# Substitutions in a minibinder against a cyclophilin-like domain

The target is a cyclophilin-like domain-containing protein from Propionibacteriales, possibly a single domain of it: MTSRWTGRLRPTRHLTVAVPAILLAACAQGPAGTQPIATEESGSPVPATPTTLQPSTSQPSTEDGDPVTTIRITIDDQVLTAQLANNPTAEDLAAQLPLNLSIRDFNRLEKVAKLPRPLTMEGVPAGDDPQINDLGYYAPSGDLVFYYGDVGYFDGIVRIGRFSAQDMGLIERQPDGRQIRIERG

The starting design is a 67-residue minibinder: MNLTDEELEAELRALLAKYAEEFGLPINPDIPEQATAVLAAMPSDNPDYWRLIYLYREWEQRERAKQ

A model of the two together, with the target as the first chain:
């Protein structure tokens, strides 16, 4: 009667095929190089009358509110940095910052801290196999996770950032109950 | 850990049912959905919080290995 457990036919498989982070990084490659001499004469950005509103090489054109790409974690007097992944779950974490959280060890593979609210799972894979030094999110419990050991694949894990090995080592040594402050970097 | 698969699932279901009732959540026989709902409502200083996460992750690993 309870075929659900044997089915593995979760309806989510149909929608959330692993969509890796969207890399709009846009790397419009190309524009960079004008170290040369630019007597290209188009120094004035156009003849005052903008006949062409193309956002081509002007990467810096009005990017107020650029996405958060790093976070900073303060533990006592030490500051650590993670690079955030480019996915909606990592953006949702950044939108809640700053946070003060208490971390503790779990299973001697990870440090965990419960978030004050869940992060979105839209636009990310249903599960993942995190690497050592990743920052992650575990959706079933709503935890932010610092992976210092190899935990394997679980549904509900999203990889949302990464630390240097040195910074993760400092996190690994913290006692249970250590308070941390997390801010946009 | 020396729980059989049946003992593991029985303890997992018992804890999920206990806390679903305590938190006023609907009973859902789908373990992943019920675990998510219960854990989201449970404070992390509840003495069963980490036990429940352990049982659920172990259950998932064993279910995957049966494929």
């Amino acid at each position: 009667m309870t075929s659900r457990w044997t089915g593995r036919l979760r309806p989510t498989r149909h929608l959330t095929v692993a969509v890796p982070a969207i890399l709009l990084a846009a790397c419009a490659q190309g524009p960079a190089g004008t170290q040369p001499i630019a007597t290209e004469e188009s120094g004035s950005p156009v003849p005052a009358t903008p006949t062409t509103l193309q956002p081509s090489t002007s990467q810096p054109s009005t990017e107020d509110g650029d996405p958060v790409t790093t976070i900073r974690i303060t533990i006592d007097d030490q500051v650590l940095t993670a690079q955030l992944a480019n996915n909606p779950t990592a953006e949702d974490l950044a939108a809640q910052l700053p946070l003060n959280l208490s971390i503790r060890d779990f299973n001697r593979l990870e440090k965990v801290a419960k978030l004050p609210r869940p992060l979105t799972m839209e636009g990310v894979p249903a599960g993942d196999d995190p690497q050592i030094n990743d920052l992650g999110y575990y959706a079933p419990s709503g935890d932010l996770v610092f992976y210092y050991g190899d935990v394997g694949y679980f549904d509900g894990i999203v990889r949302i950032g990464r630390f240097s090995a040195q910074d993760m080592g400092l996190i690994e040594r913290q006692p249970d109950g250590r308070q941390i402050r997390i801010e946009r970097g | 850990m020396n729980l059989t698969d049946e003992e593991l699932e029985a303890e997992l279901r018992a804890l999920l049912a206990k806390y679903a009732e305590e938190f006023g959540l609907p009973i859902n026989p789908d373990i992943p959905e019920q675990a998510t709902a219960v854990l989201a409502a449970m404070p992390s200083d509840n003495p069963d919080y980490w036990r429940l996460i352990y049982l659920y992750r172990e259950w998932e690993q064993r279910e995957r290995a049966k494929q």

The site combines target strand residues R104, F106, E110, K114 and Y138, helical P140 and S141, and a loop carrying Y153, F154 and D155. The binder meets it mainly through helices 2 and 3. All structures and effects on binding are computed rather than measured. Each round modifies the incumbent, the best design so far, and substitutions always refer to the binder.

## Helix 3 and the aromatic patch

Round 1 makes R57F in helix 3, where the arginine lies against target F106, Y138 and F154 and forms a salt bridge with E110. The binder is predicted to be far looser than the incumbent, and no reliable pose emerges. Phenylalanine could suit the aromatic neighbours, but it probably cannot replace arginine's flexible reach and charge.

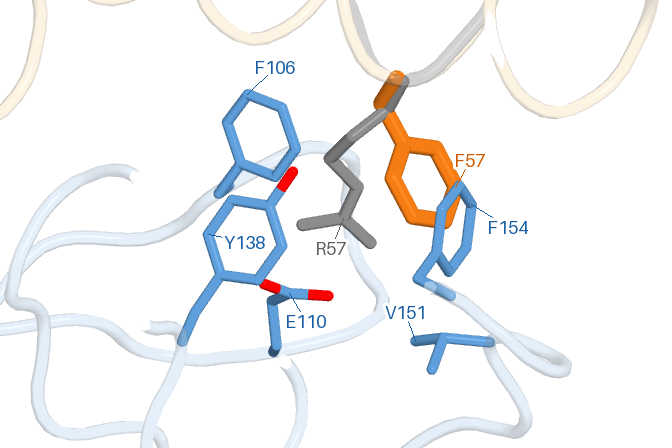
R57F laid onto the earlier pose, with the old side chain gray, the new one orange, and target residues including F106, E110 and F154 blue. These views use one predicted model apiece and draw its polar contacts as dashes; the text counts only contacts that most of the models share.

Round 2 combines R57F with E60I and R64S in the same helix. E60 rests on target F154 and D155 and hydrogen-bonds to the D155 backbone, while R64 touches Y153. With these in place, the binder is expected to bind much worse. Its placement is again uncertain, and R57F alone could account for the result.

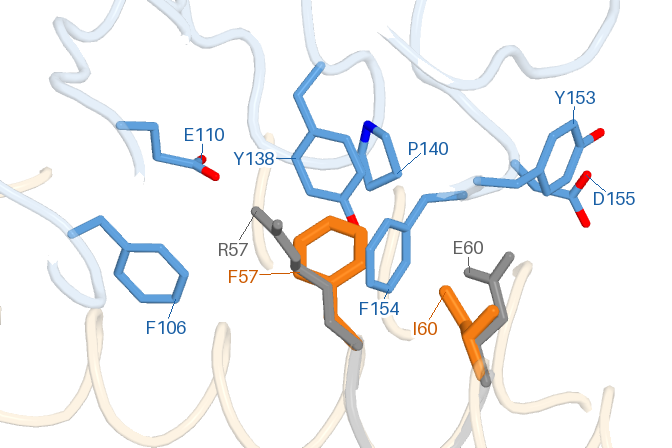
R57F and E60I laid onto the earlier pose, near target E110, F154 and D155.

Round 3 tests E60N, replacing a glutamate that sits close to the like charge of target D155 while bonding to its backbone. The substitution is a large predicted loss for binding and yields no dependable pose. Asparagine removes the repulsion but may be too short to keep the hydrogen bond and the packing on F154.

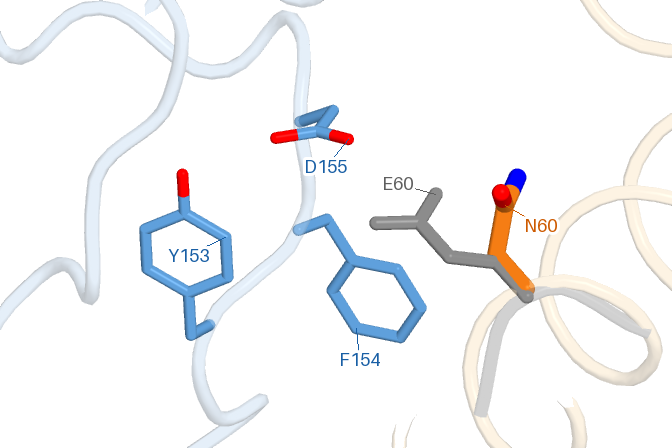
E60N laid onto the earlier pose, beside target Y153, F154 and D155.

## Helix 2 and the F106 edge

Round 4 introduces L39A and A40H in helix 2 and E63H in helix 3. L39 packs against target P140 and S141, and its backbone bonds to K114. A40 grazes K114 and P140, and E63 has no stable partner. The modelled hold on the target is far looser, with no convincing pose. Lost leucine packing or crowding by H40 could each contribute.

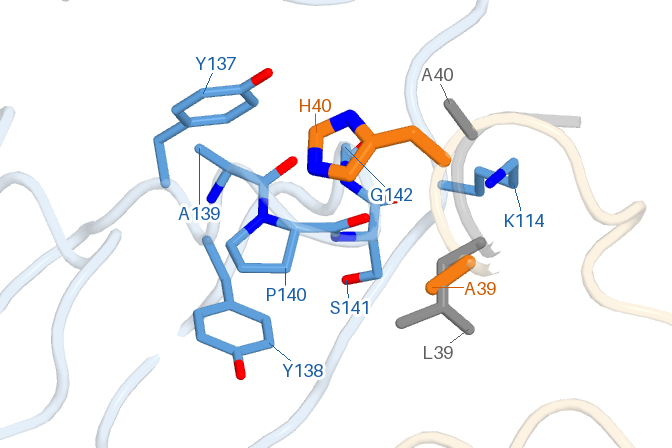
L39A and A40H laid onto the earlier pose, near target K114, P140 and S141.

Round 5 makes Y54L in helix 3, where the tyrosine only brushes target F106. The binder is predicted to be tighter, and this variant becomes the incumbent. L54 packs against F106 in a shifted pose, although binder T36 leaves target P140. The smaller, branched side chain probably fits against the ring more readily.

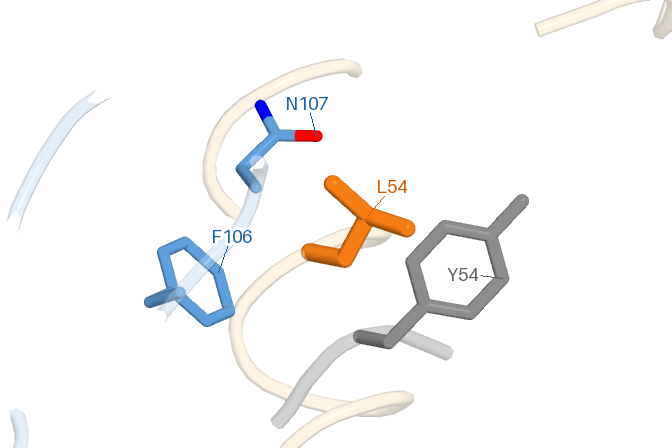
Y54L beside target F106 and N107.

## The periphery and the K114 side

Round 6 combines E9Q in helix 1, D30N in a loop and R64P. E9 has no lasting contact, D30 skims target T12, and R64 now packs on Y153 and pairs with D155. The variant is expected to bind worse. None of the new residues holds a contact, though the shifted pose adds some elsewhere, including binder T36 on target P140. Proline may distort the end of helix 3, but its effect is not isolated.

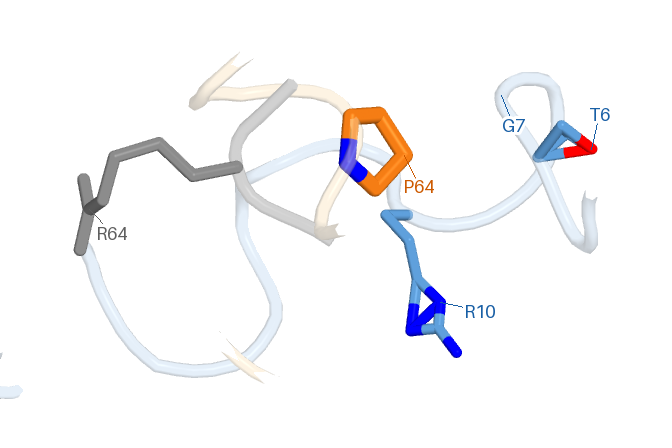
R64P, with the old binder laid onto the new pose, near target T6, G7 and R10.

Round 7 brings P29D, Y49K and R57K. Loop residue P29 lies clear of the target, Y49 in helix 3 hydrogen-bonds to target K114 and the S141 backbone, and R57 pairs with E110 while packing on Y138 and F154. The set is a large predicted loss. K57 keeps arginine's contacts and D29 makes none, but K49 trades its hydrogen bonds for a positive charge near K114. The pose moves and binder L39 leaves target S141. Repulsion at position 49 is a plausible, unproven cause.

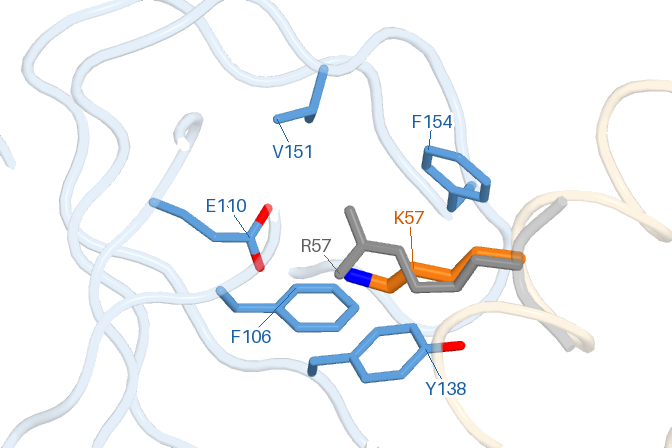
R57K among target F106, E110, Y138 and F154.

Round 8 makes L39A alone, shortening the leucine that rests on target P140 and S141. The computed hold is far looser, and the binder finds no reliable placement. Alanine probably leaves a gap over the proline ring. This substitution could by itself explain round 4.

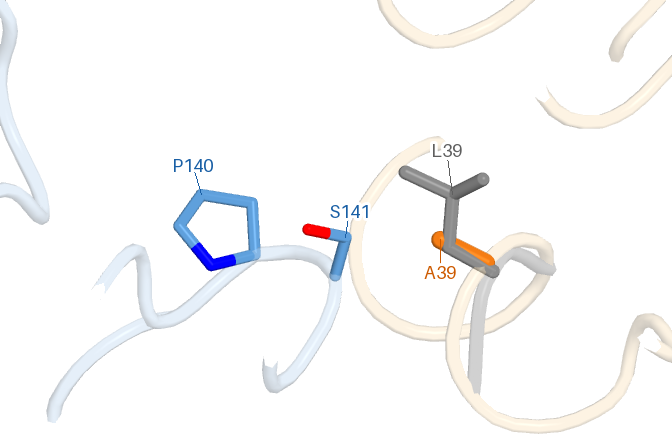
L39A laid onto the earlier pose, beside target P140 and S141.

Round 9 joins R13A and L16F, at helix 1 positions without steady contacts, to E60D at the glutamate bound to target F154 and D155. The binder is predicted to be much looser. In an altered pose, A13 and F16 reach target W5, while binder L39 loses P140. D60 retains the repulsion from D155 without the packing or hydrogen bond, suggesting that length matters, though the other substitutions may contribute.

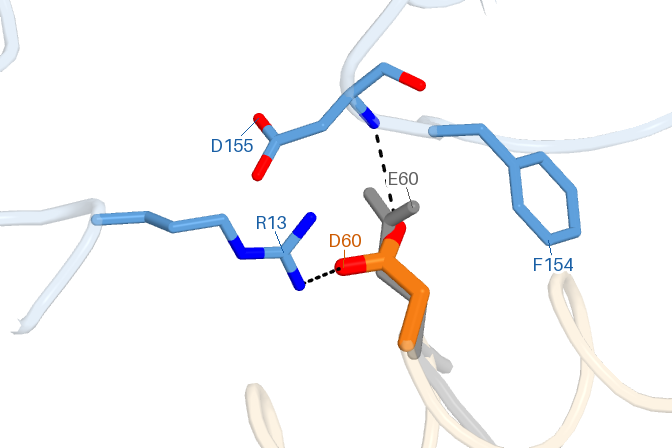
E60D near target R13, F154 and D155.

## The R104 and P140 flanks

Round 10 makes W50D, Y56L and Q61K in helix 3. W50 covers target R104, F106 and V112, Y56 lies on P140, and Q61 on F154. With these in place, the binder is expected to bind better, and all three are carried forward. D50 forms a salt bridge with R104 and still touches F106, L56 stays on P140, and K61 only grazes F154. The shifted pose also brings binder T36 onto P140 and L54 onto N107. The new charge pair is an attractive explanation, but it is not tested alone.

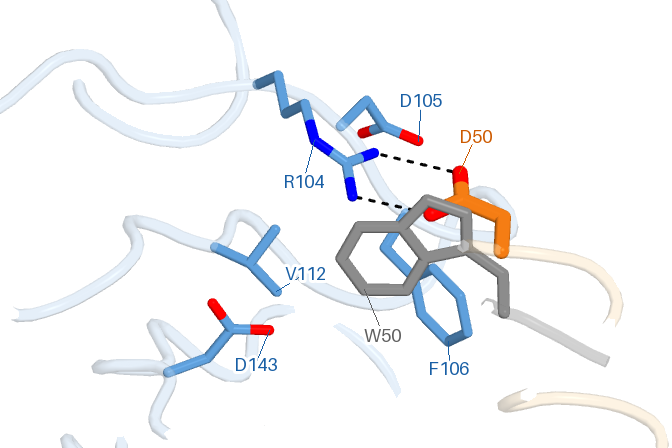
W50D near target R104, F106 and V112.

Round 11 combines L25V, T36Y and Y49H. Loop residue L25 has no regular partner, T36 in helix 2 touches target P140, and Y49 bonds to K114 and the S141 backbone. The set is a predicted gain and becomes the incumbent. The pose adjusts, with Y36 on P140, V25 still unengaged, and H49 only brushing R104 and S141. An aromatic ring against proline may outweigh the lost hydrogen bonds, though the credit cannot be divided.

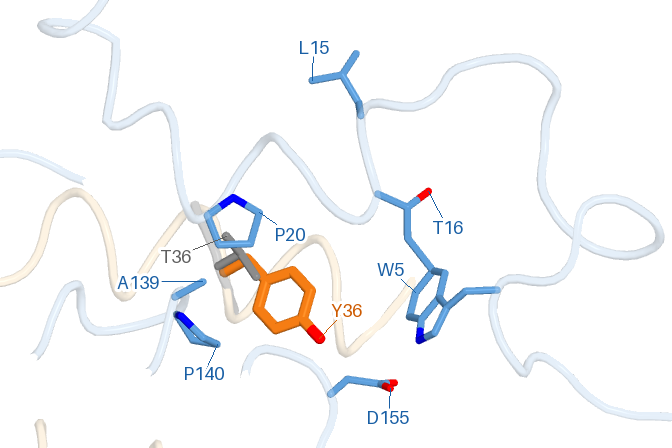
T36Y with target residues including A139, P140 and D155.

## The contact face of helix 3

Round 12 tests I53F, where the isoleucine sits against target F106 and Y138. The modelled hold is far looser. F53 keeps those neighbours and also reaches P140 and S141, but the pose shifts, taking binder L39 off P140 and E60 off F154. The larger ring seems to wedge the surfaces apart.

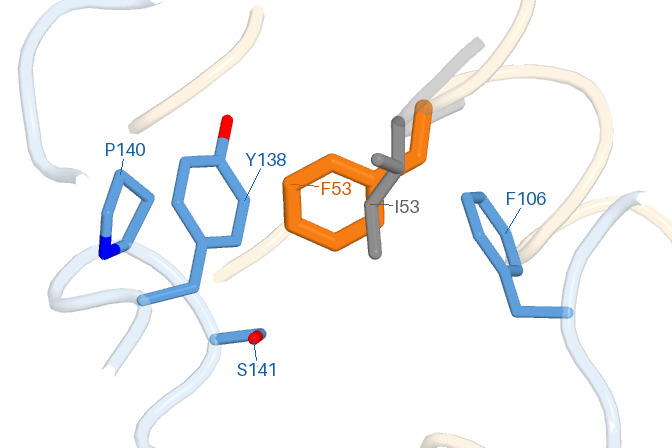
I53F among target F106, Y138, P140 and S141.

Round 13 makes the reversions H49Y and L54Y together with E60Q. H49 lightly touches target R104 and S141, L54 packs on F106 and N107, and E60 holds F154 and the D155 backbone. The binder is predicted to be far looser. In a changed pose, Y49 regains its bond to K114, but Y54 and Q60 make only glancing contacts and the D155 bond disappears. Glutamine matches glutamate's length, so the carboxylate itself may matter, although undoing Y54L confounds the comparison.

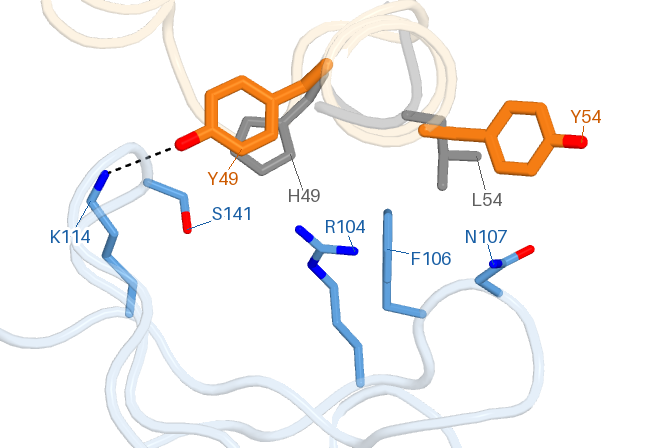
H49Y and L54Y near target R104, F106, N107, K114 and S141.

Round 14 makes R57I at the arginine that pairs with target E110 and lies on Y138 and F154. The variant is expected to bind much worse. I57 keeps only F154, which binder K61 also reaches as the pose moves. As with phenylalanine, a nonpolar side chain apparently cannot make up for the salt bridge.

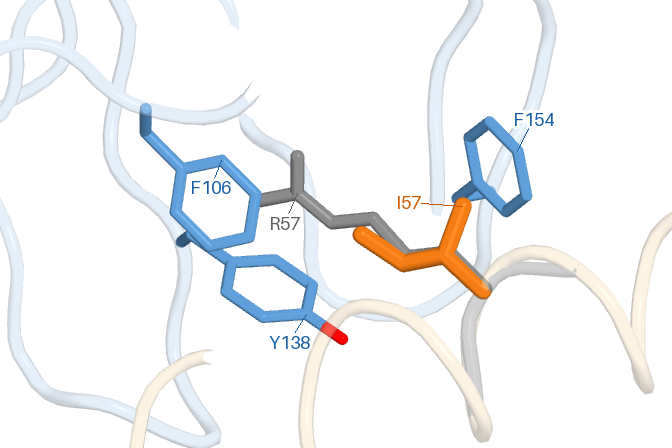
R57I, with the old binder laid onto the new pose, near target F106, Y138 and F154.

Round 15 tries I53L at the isoleucine packed on target F106 and Y138. It is a predicted loss, milder than I53F. L53 touches the same rings, yet binder E60 loses both F154 and its bond to the D155 backbone. The different branching may subtly alter how the helix is seated.

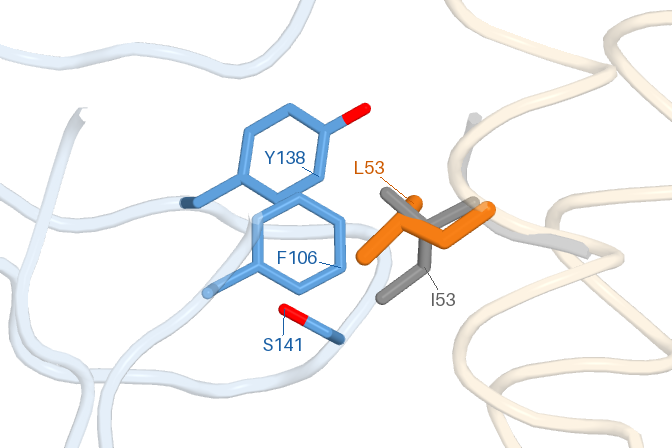
I53L beside target F106, Y138 and S141.

Round 16 makes H49W, replacing a histidine in marginal contact with target R104 and S141. The computed hold is neither tighter nor looser, so the incumbent stays. W49 packs on S141 in a shifted pose, suggesting that this position accepts bulk but gains little from it.

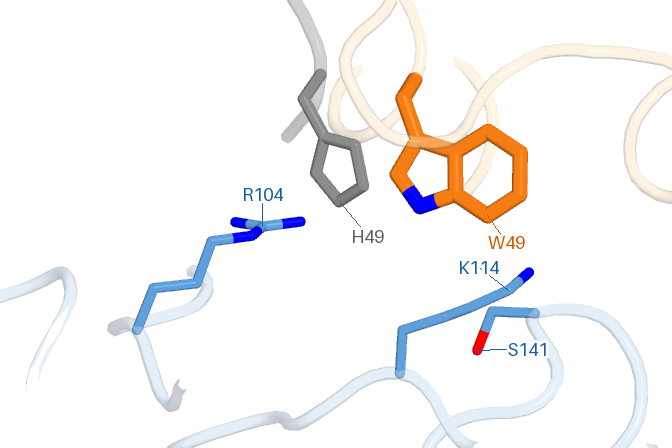
H49W near target R104, K114 and S141.

Round 17 makes R64E, where the arginine packs on target Y153 and bonds to its backbone. The binder is predicted to be on par with the incumbent, which is retained. The pose shifts and E64 has no stable contact. The arginine's contacts therefore appear dispensable, so their loss is unlikely to explain round 6 on its own.

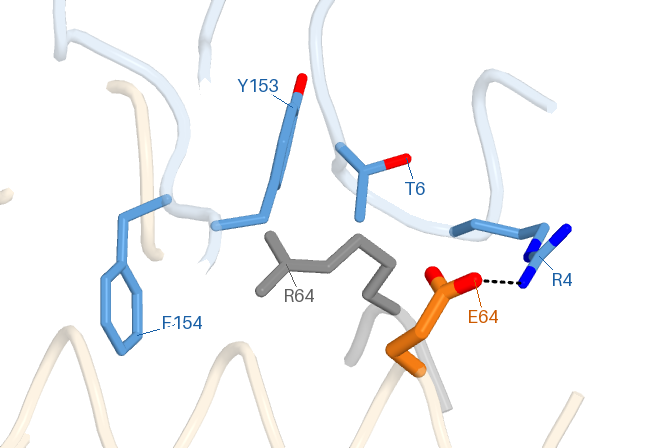
R64E near target R4, T6, Y153 and F154.

## The resulting interface

The best design is that of round 11, carrying L25V, T36Y, Y49H, W50D, Y54L, Y56L and Q61K: MNLTDEELEAELRALLAKYAEEFGVPINPDIPEQAYAVLAAMPSDNPDHDRLILLLREWEKRERAKQ

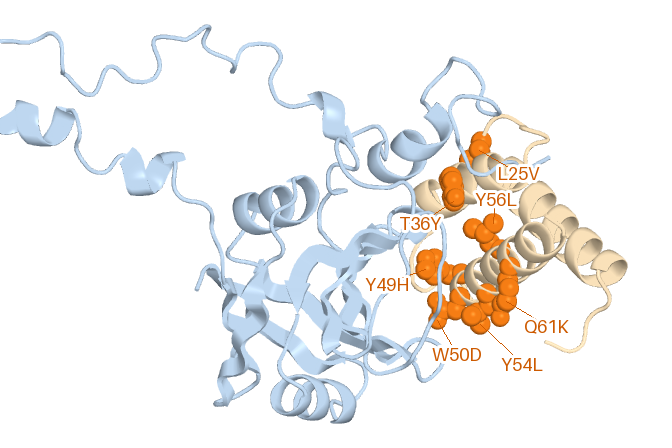
The whole final complex, with the target pale blue, the binder pale orange, and side chains that differ from the start as orange spheres.

This design has a confidently modelled interface and is predicted to bind far better than the start.

The predictions favor a nonpolar core of closely fitted side chains: binder I53 against target F106 and Y138, L54 against F106 and N107, and L39 on P140. Polar anchors complete it, with binder R57 pairing with target E110 beside Y138 and F154, and E60 reaching the D155 backbone despite the nearby negative charge. Binder D50 opposite target R104 and Y36 on P140 are also favored, though each is supported only as part of a group. Binder positions 49 and 64 allow some variation.

The predictions argue against a nonpolar residue at binder position 57, replacing E60, trimming L39, and enlarging or rebranching I53. More tentatively, they disfavor lysine facing target K114 and proline within helix 3. Added contacts do not appear to help when they displace the existing anchors.